# A nanobody against the helical face of an alkaline-shock protein

The starting design is a nanobody that lies against a mostly helical surface of a bacterial alkaline-shock protein, using all three CDR loops and part of its framework. Every structure and binding outcome here is a computational estimate, and none has been measured.

Target sequence: MVAHSRPPGKTTVAPEVLVTIARLTTLGIPGVNRLATYPGEVNRLFDRGASEGVKINVEDDKVYIDIYVILNRDVNVREVARNIQAQVARAITEMVGMEVGRVNVHIEDIQY

Starting nanobody: EVQLVESGGGLVQAGGSLRLSCVASGISIKGKLMAWYRQPPGNERDWVATIGRTETAYADSVKGRFTVSRDNAKNTLYLQMNSLEPEDTATYYCWDFARDIWGQGTLVTVSS

Residues are numbered sequentially along each chain, not by an antibody scheme. In CDR1, Leu33 rests on the target's Leu24, Thr25 and Met95. In CDR2, Thr50 meets target Met95 and Ala57 meets target Thr20. The binder's Arg53 leans on target Leu27 and hydrogen-bonds to the target backbone there and at Asn33, while its Glu55 touches target Leu24 and forms a salt bridge with target Arg23.

In CDR3, Phe97 nestles among the target's Thr25, Gln87, Arg90, Ala91 and Met95, Trp95 covers target Glu94 and Met95, and Asp100 sits near that same glutamate. From the framework, Tyr37 hydrogen-bonds to the backbone of target Glu94, and Trp47 lies over target Val17, Ile21 and Met95.

Each mutant is made from, and compared with, the best design so far, called the reference.

## CDR side chains around the target's Leu24 and Met95

For this binder, histidine in place of Thr50 with tyrosine in place of Ala98 is predicted to hinder binding greatly. Thr50 sits against target Met95, whereas Ala98 only grazes target Arg90. Both replacements are larger and may crowd the interface, but the mutant cannot be placed reliably, and neither mutation can be singled out.

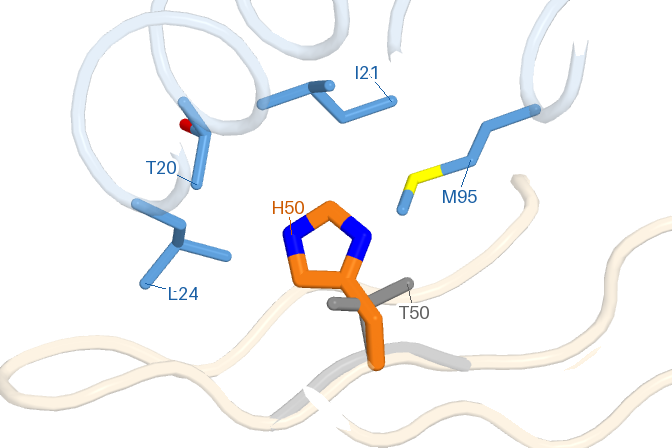
Histidine (orange) in place of binder Thr50 (gray), overlaid on the reference pose, with target Thr20, Ile21, Leu24 and Met95 in blue. These views use one predicted model apiece and draw its polar contacts as dashes; the text goes by what most predictions agree on, which may be fewer bonds.

Relative to the reference, tryptophan in place of Thr56 and phenylalanine in place of Trp95 make a much poorer predicted binder. Thr56 only brushes target Thr20 and Leu24, while Trp95 spreads over target Glu94 and Met95. The new arrangement is uncertain, and added bulk at one site or a smaller ring at the other could be responsible.

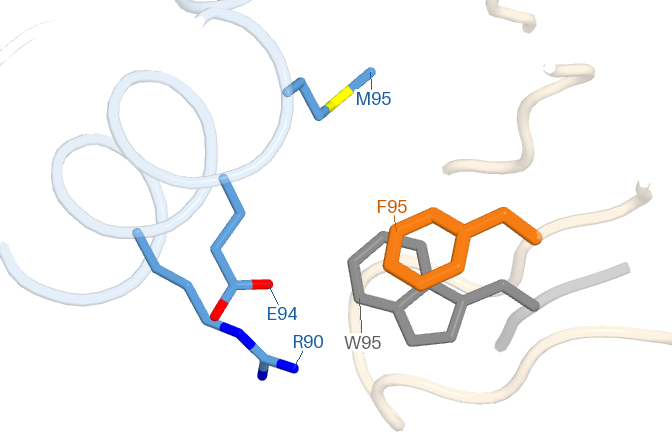
Phenylalanine in place of binder Trp95, beside target Arg90, Glu94 and Met95.

The binder with glycine in place of Leu33 is expected to bind far less avidly than the reference. Leucine reaches target Leu24, Thr25 and Met95, and without it no dependable pose emerges. Removing the whole side chain probably leaves this largely nonpolar patch uncovered, and may also loosen CDR1.

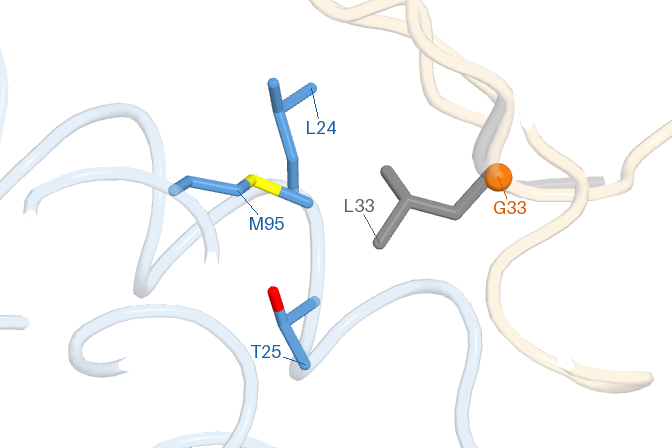
Glycine in place of binder Leu33, overlaid on the reference pose near target Leu24, Thr25 and Met95.

## CDR2 along the target helix from Val17 to Leu27

With methionine in place of Arg53, the nanobody is predicted to bind more loosely. Arginine lies on target Leu27 and donates hydrogen bonds to the target backbone at Leu27 and Asn33. Methionine offers a nonpolar chain but no side-chain donor, a plausible reason for the loss, although its own contacts are unresolved.

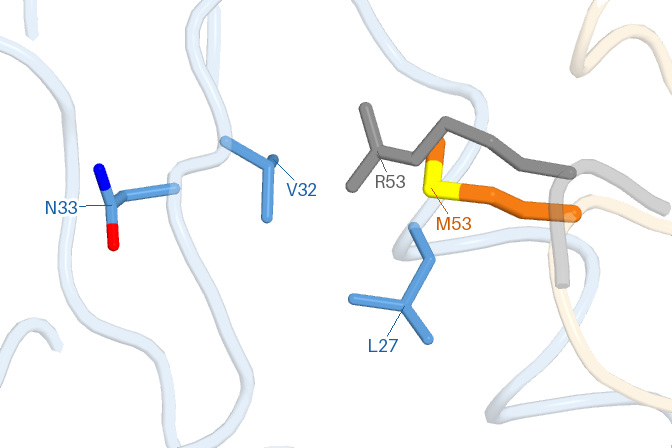
Methionine in place of binder Arg53, near target Leu27, Val32 and Asn33.

The calculation places proline in place of Glu55 far below the reference. Glutamate pairs with target Arg23 and touches target Leu24. Proline cannot form that salt bridge and also restricts the backbone. Either effect could matter, and there is no trustworthy pose to tell them apart.

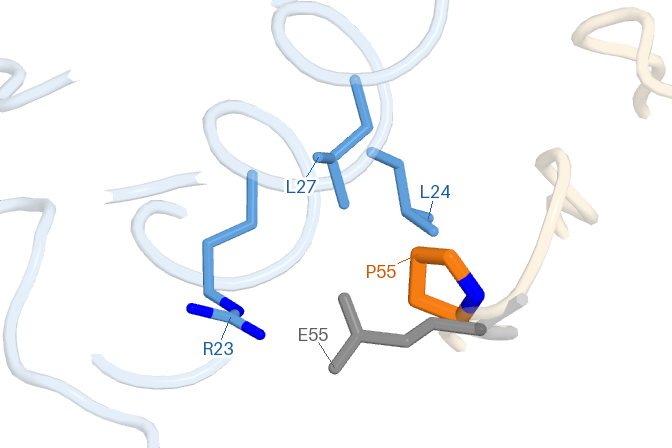
Proline in place of binder Glu55, overlaid on the reference pose near target Arg23, Leu24 and Leu27.

For this binder, valine in place of Ala57 helps predicted binding. Alanine reaches only target Thr20, while valine also reaches target Val17, suggesting that its extra methyl groups fill spare room along the helix. Nearby, binder Glu55 gains contact with target Thr20, and binder Arg53 loses its hydrogen bond to target Asn33. This mutant becomes the reference.

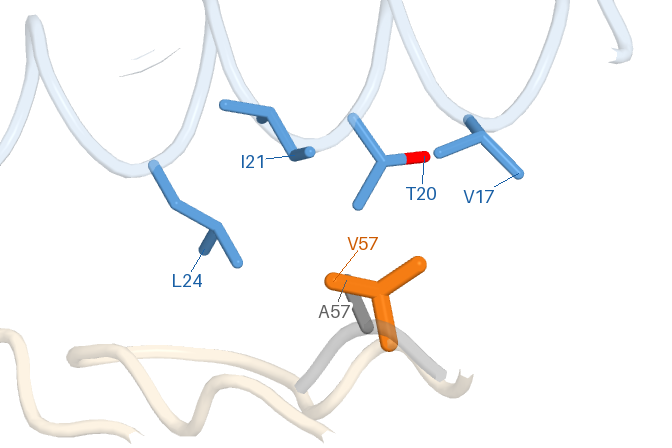
Valine in place of binder Ala57, facing target Val17, Thr20, Ile21 and Leu24.

Relative to the reference, arginine in place of Glu55 makes a far poorer binder in the model. Glutamate lies against target Thr20 and Leu24 and bridges to target Arg23. The mutant's position is unclear, but reversing the charge would turn that attraction into repulsion. Both this result and the proline one fit a need for the salt bridge.

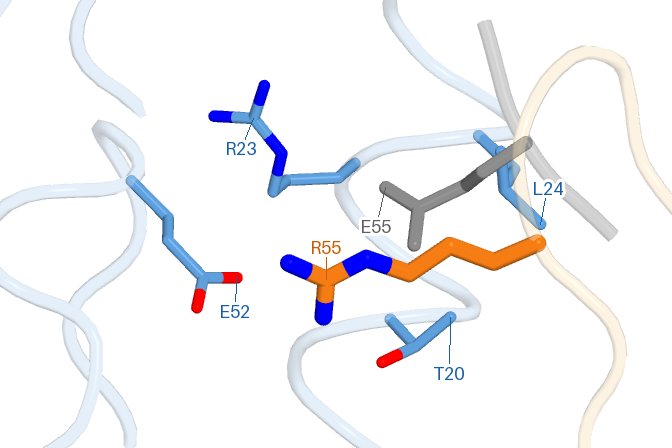
Arginine in place of binder Glu55, with target Thr20, Arg23, Leu24 and Glu52.

The binder with leucine in place of Val57 is expected to bind less avidly than the reference. Valine fits against target Val17 and Thr20, whereas leucine yields no well-defined complex. Both are hydrophobic, so leucine's extra length or different branching is the likely problem. Val57 stays.

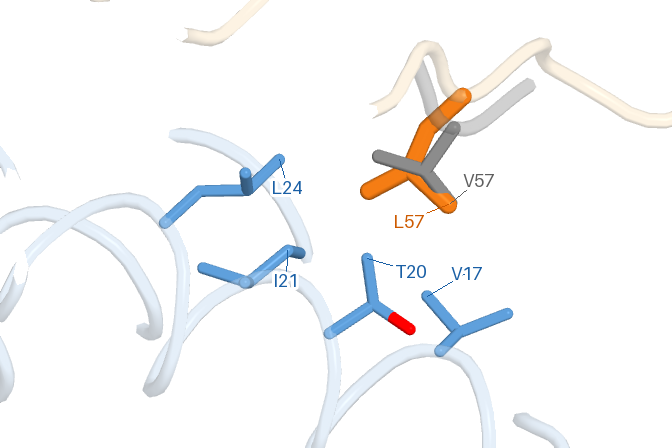
Leucine in place of binder Val57, facing target Val17, Thr20, Ile21 and Leu24.

## CDR1, CDR3 and the patch around the target's Ala91

With asparagine in place of Gly31 and glycine in place of Arg99, the nanobody is predicted to bind more tightly. Neither position touches the target consistently, before or after, so the contacts do not explain the gain. An effect on loop shape or overall charge is possible. Both mutations join Val57 in the reference.

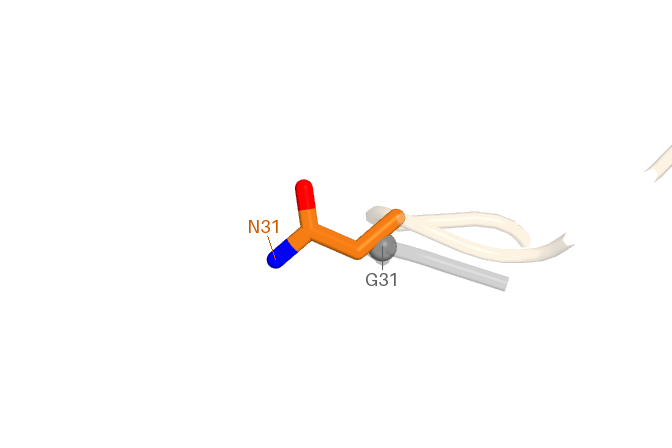
Asparagine in place of binder Gly31, with no target residue close enough to be drawn.

Modelling ranks phenylalanine in place of Leu33, together with tryptophan in place of Tyr58, far below the reference. Leu33 already fits against target Leu24, Thr25 and Met95, while Tyr58 hardly reaches target Val17. A rigid ring at position 33 may be too large, though the paired mutation and an unreliable pose leave that unproven.

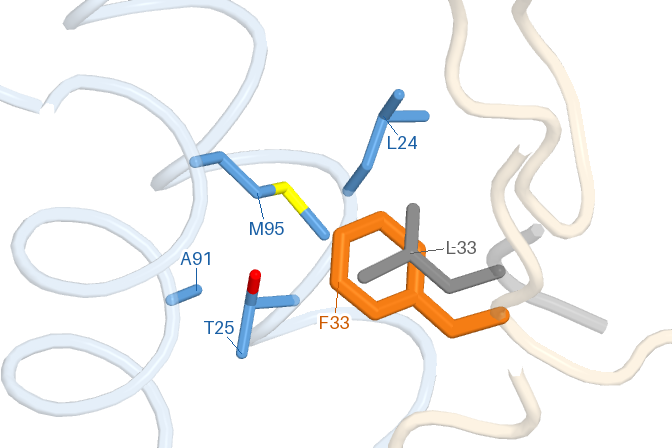
Phenylalanine in place of binder Leu33, near target Leu24, Thr25, Ala91 and Met95.

For this binder, isoleucine in place of Phe97 severely hinders computed binding. Phenylalanine contacts target Thr25, Gln87, Arg90, Ala91 and Met95, and its backbone hydrogen-bonds to that arginine. The mutant finds no convincing fit. Hydrophobicity alone seems insufficient here, since a branched side chain probably cannot cover the surface that a flat ring does.

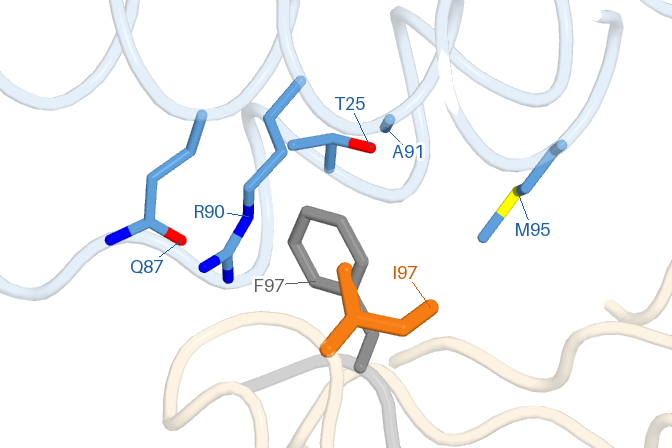
Isoleucine in place of binder Phe97, among target Thr25, Gln87, Arg90, Ala91 and Met95.

Relative to the reference, leucine in place of Arg53 and serine in place of Phe97 give a much weaker predicted binder. Arg53 leans on target Leu27, and Phe97 fills the site around target Ala91. The new contacts cannot be assigned, but small, polar serine would leave that site mostly empty. Since each position has already suffered from a single mutation, both may contribute.

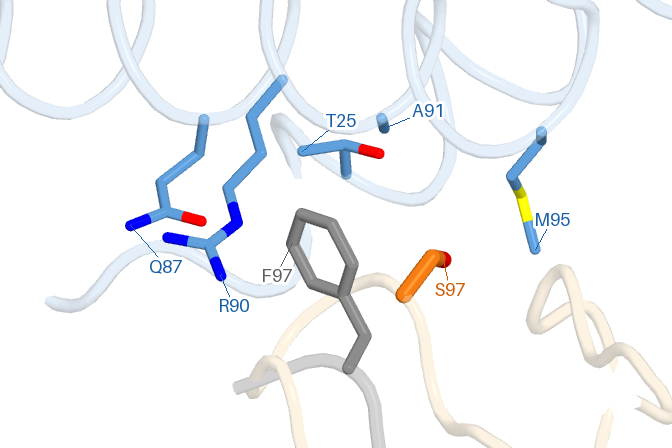
Serine in place of binder Phe97, among target Thr25, Gln87, Arg90, Ala91 and Met95.

The binder with asparagine in place of Asp100 is expected to bind about as avidly as the reference. Aspartate holds a negative charge near target Glu94, while neutral asparagine just skims target Arg90 and Glu94. The apparent repulsion seems to cost little, perhaps because this position is peripheral. The reference keeps Asp100.

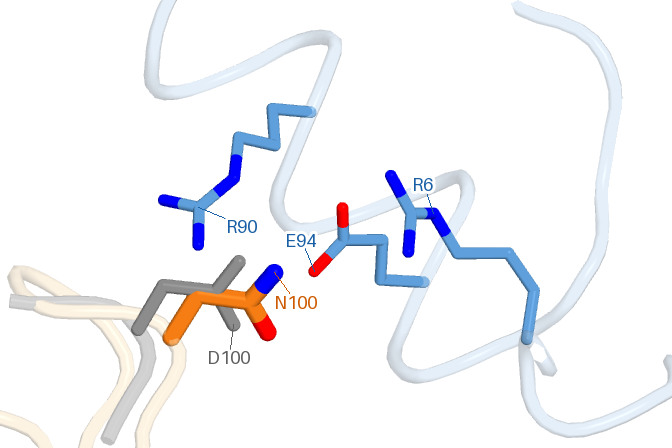
Asparagine in place of binder Asp100, near target Arg6, Arg90 and Glu94.

With leucine in place of Gly52 and isoleucine in place of Phe97, modelled binding is far looser. Gly52 makes only glancing contact with target Leu24, Phe97 supplies the ring beside target Ala91, and the mutant has no settled placement. Isoleucine at 97 causes a large drop by itself, so we learn only that Leu52 does not rescue it.

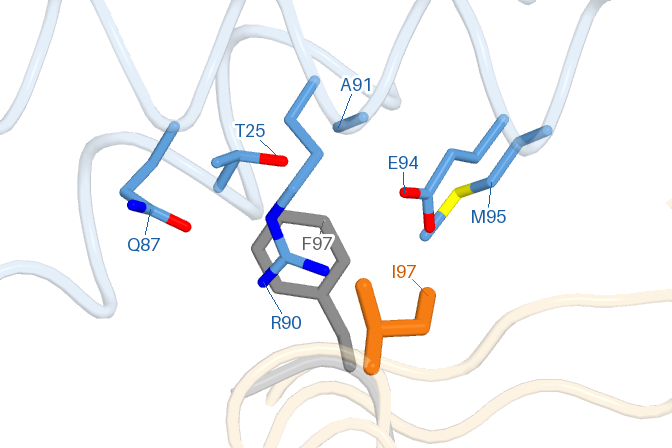
Isoleucine in place of binder Phe97, overlaid on the reference pose among target Thr25, Gln87, Arg90, Ala91, Glu94 and Met95.

## Across the target face from Val17 to Met95

The prediction puts asparagine in place of Val57, with serine in place of Asp100, far below the reference. Val57 meets target Val17 and Thr20, and Asp100 neighbours target Glu94; where their replacements lie is uncertain. Because removing the charge at 100 makes little difference in the asparagine mutant, a polar amide at 57 is the likelier cause, though it is not tested alone.

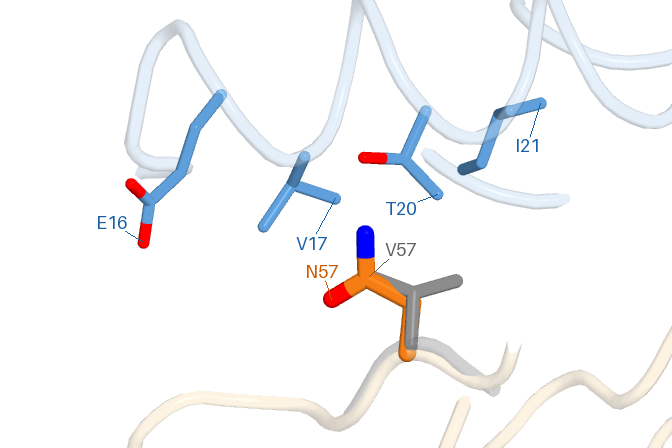
Asparagine in place of binder Val57, overlaid on the reference pose near target Glu16, Val17, Thr20 and Ile21.

For this binder, arginine in place of Thr50 with lysine in place of Phe97 is predicted to hinder binding sharply. Both original residues press against target Met95, and the model gives no firm arrangement for the new pair. Burying long, charged side chains against that nonpolar surface is probably costly, as is losing the ring.

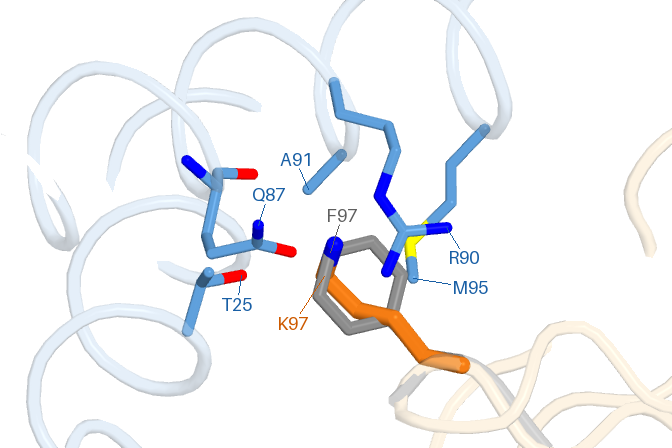
Lysine in place of binder Phe97, overlaid on the reference pose among target Thr25, Gln87, Arg90, Ala91 and Met95.

Relative to the reference, methionine in place of Val57 and arginine in place of Asp100 make a far poorer predicted binder. Unlike aspartate, arginine could pair with target Glu94, but no credible pose supports this. Methionine, like leucine, may be too long for valine's space beside target Val17 and Thr20. The two effects cannot be separated.

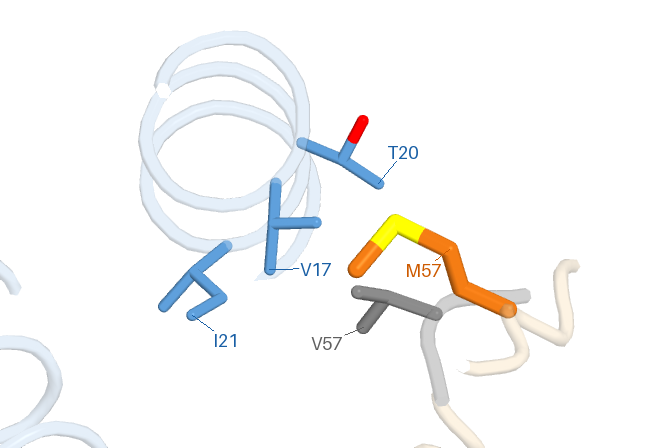
Methionine in place of binder Val57, facing target Val17, Thr20 and Ile21.

The binder with valine in place of Leu33 is expected to bind far more avidly than the reference. Leucine touches target Leu24, Thr25 and Met95, whereas valine keeps only Leu24. Around it, binder Thr50 gains target Leu24, binder Arg53 regains its hydrogen bond to target Asn33, and binder Glu55 shifts its packing from target Leu24 to Arg23. Binder Trp95 loses contact with target Met95. A compact side chain may let CDR2 settle better while retaining nonpolar cover that glycine lacks. Val33 is carried forward.

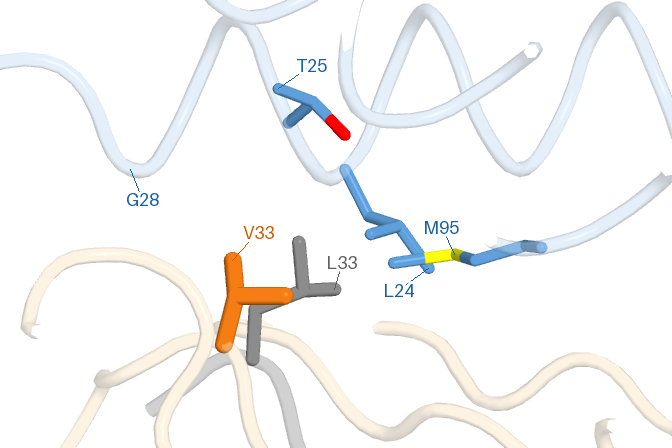
Valine in place of binder Leu33, near target Leu24, Thr25, Gly28 and Met95.

## The whole interface

The best design overall carries Asn31, Val33, Val57 and Gly99. It is predicted to bind far better than the starting nanobody, and its interface is modelled with confidence.

Final nanobody: EVQLVESGGGLVQAGGSLRLSCVASGISIKNKVMAWYRQPPGNERDWVATIGRTETVYADSVKGRFTVSRDNAKNTLYLQMNSLEPEDTATYYCWDFAGDIWGQGTLVTVSS

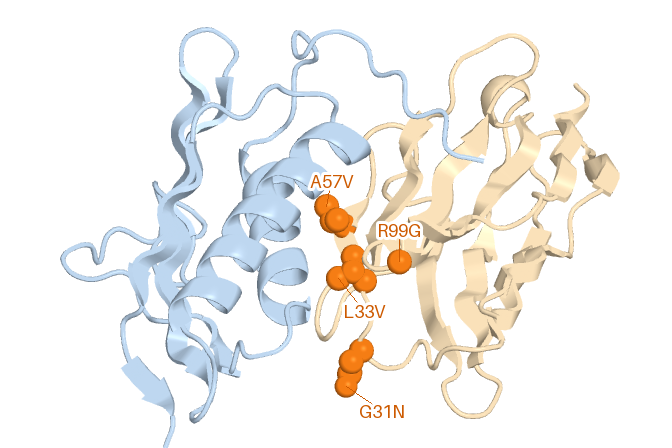
The final complex, with the target in pale blue, the binder in pale orange and side chains that differ from the start as orange spheres.

The predictions favor nonpolar side chains of closely matched size on these helices. Binder position 97 does best with phenylalanine, whose ring spans the site around target Ala91 and Met95. Valine is the best residue tried both at 33, against target Leu24, and at 57, which now meets target Val17, Thr20 and Ile21.

They also favor polar partners alongside: Glu55 for target Arg23, and Arg53 for target Leu27 and the backbone of target Asn33. The binder's Trp47 and Thr50 cover target Met95, its Tyr37 and Trp95 engage target Glu94, and its Lys63 forms a salt bridge with target Glu16, although none of these is tested alone. Asn31 and Gly99 are favored as a pair, without steady target contact.

What the predictions disfavor is replacing the ring at 97, giving up the acid at 55 or the arginine at 53, and stripping position 33 to glycine. Leucine at 57 is also disfavored, and the double mutants suggest, less firmly, avoiding bulky or charged side chains at 33 and 50 and long or polar ones at 57.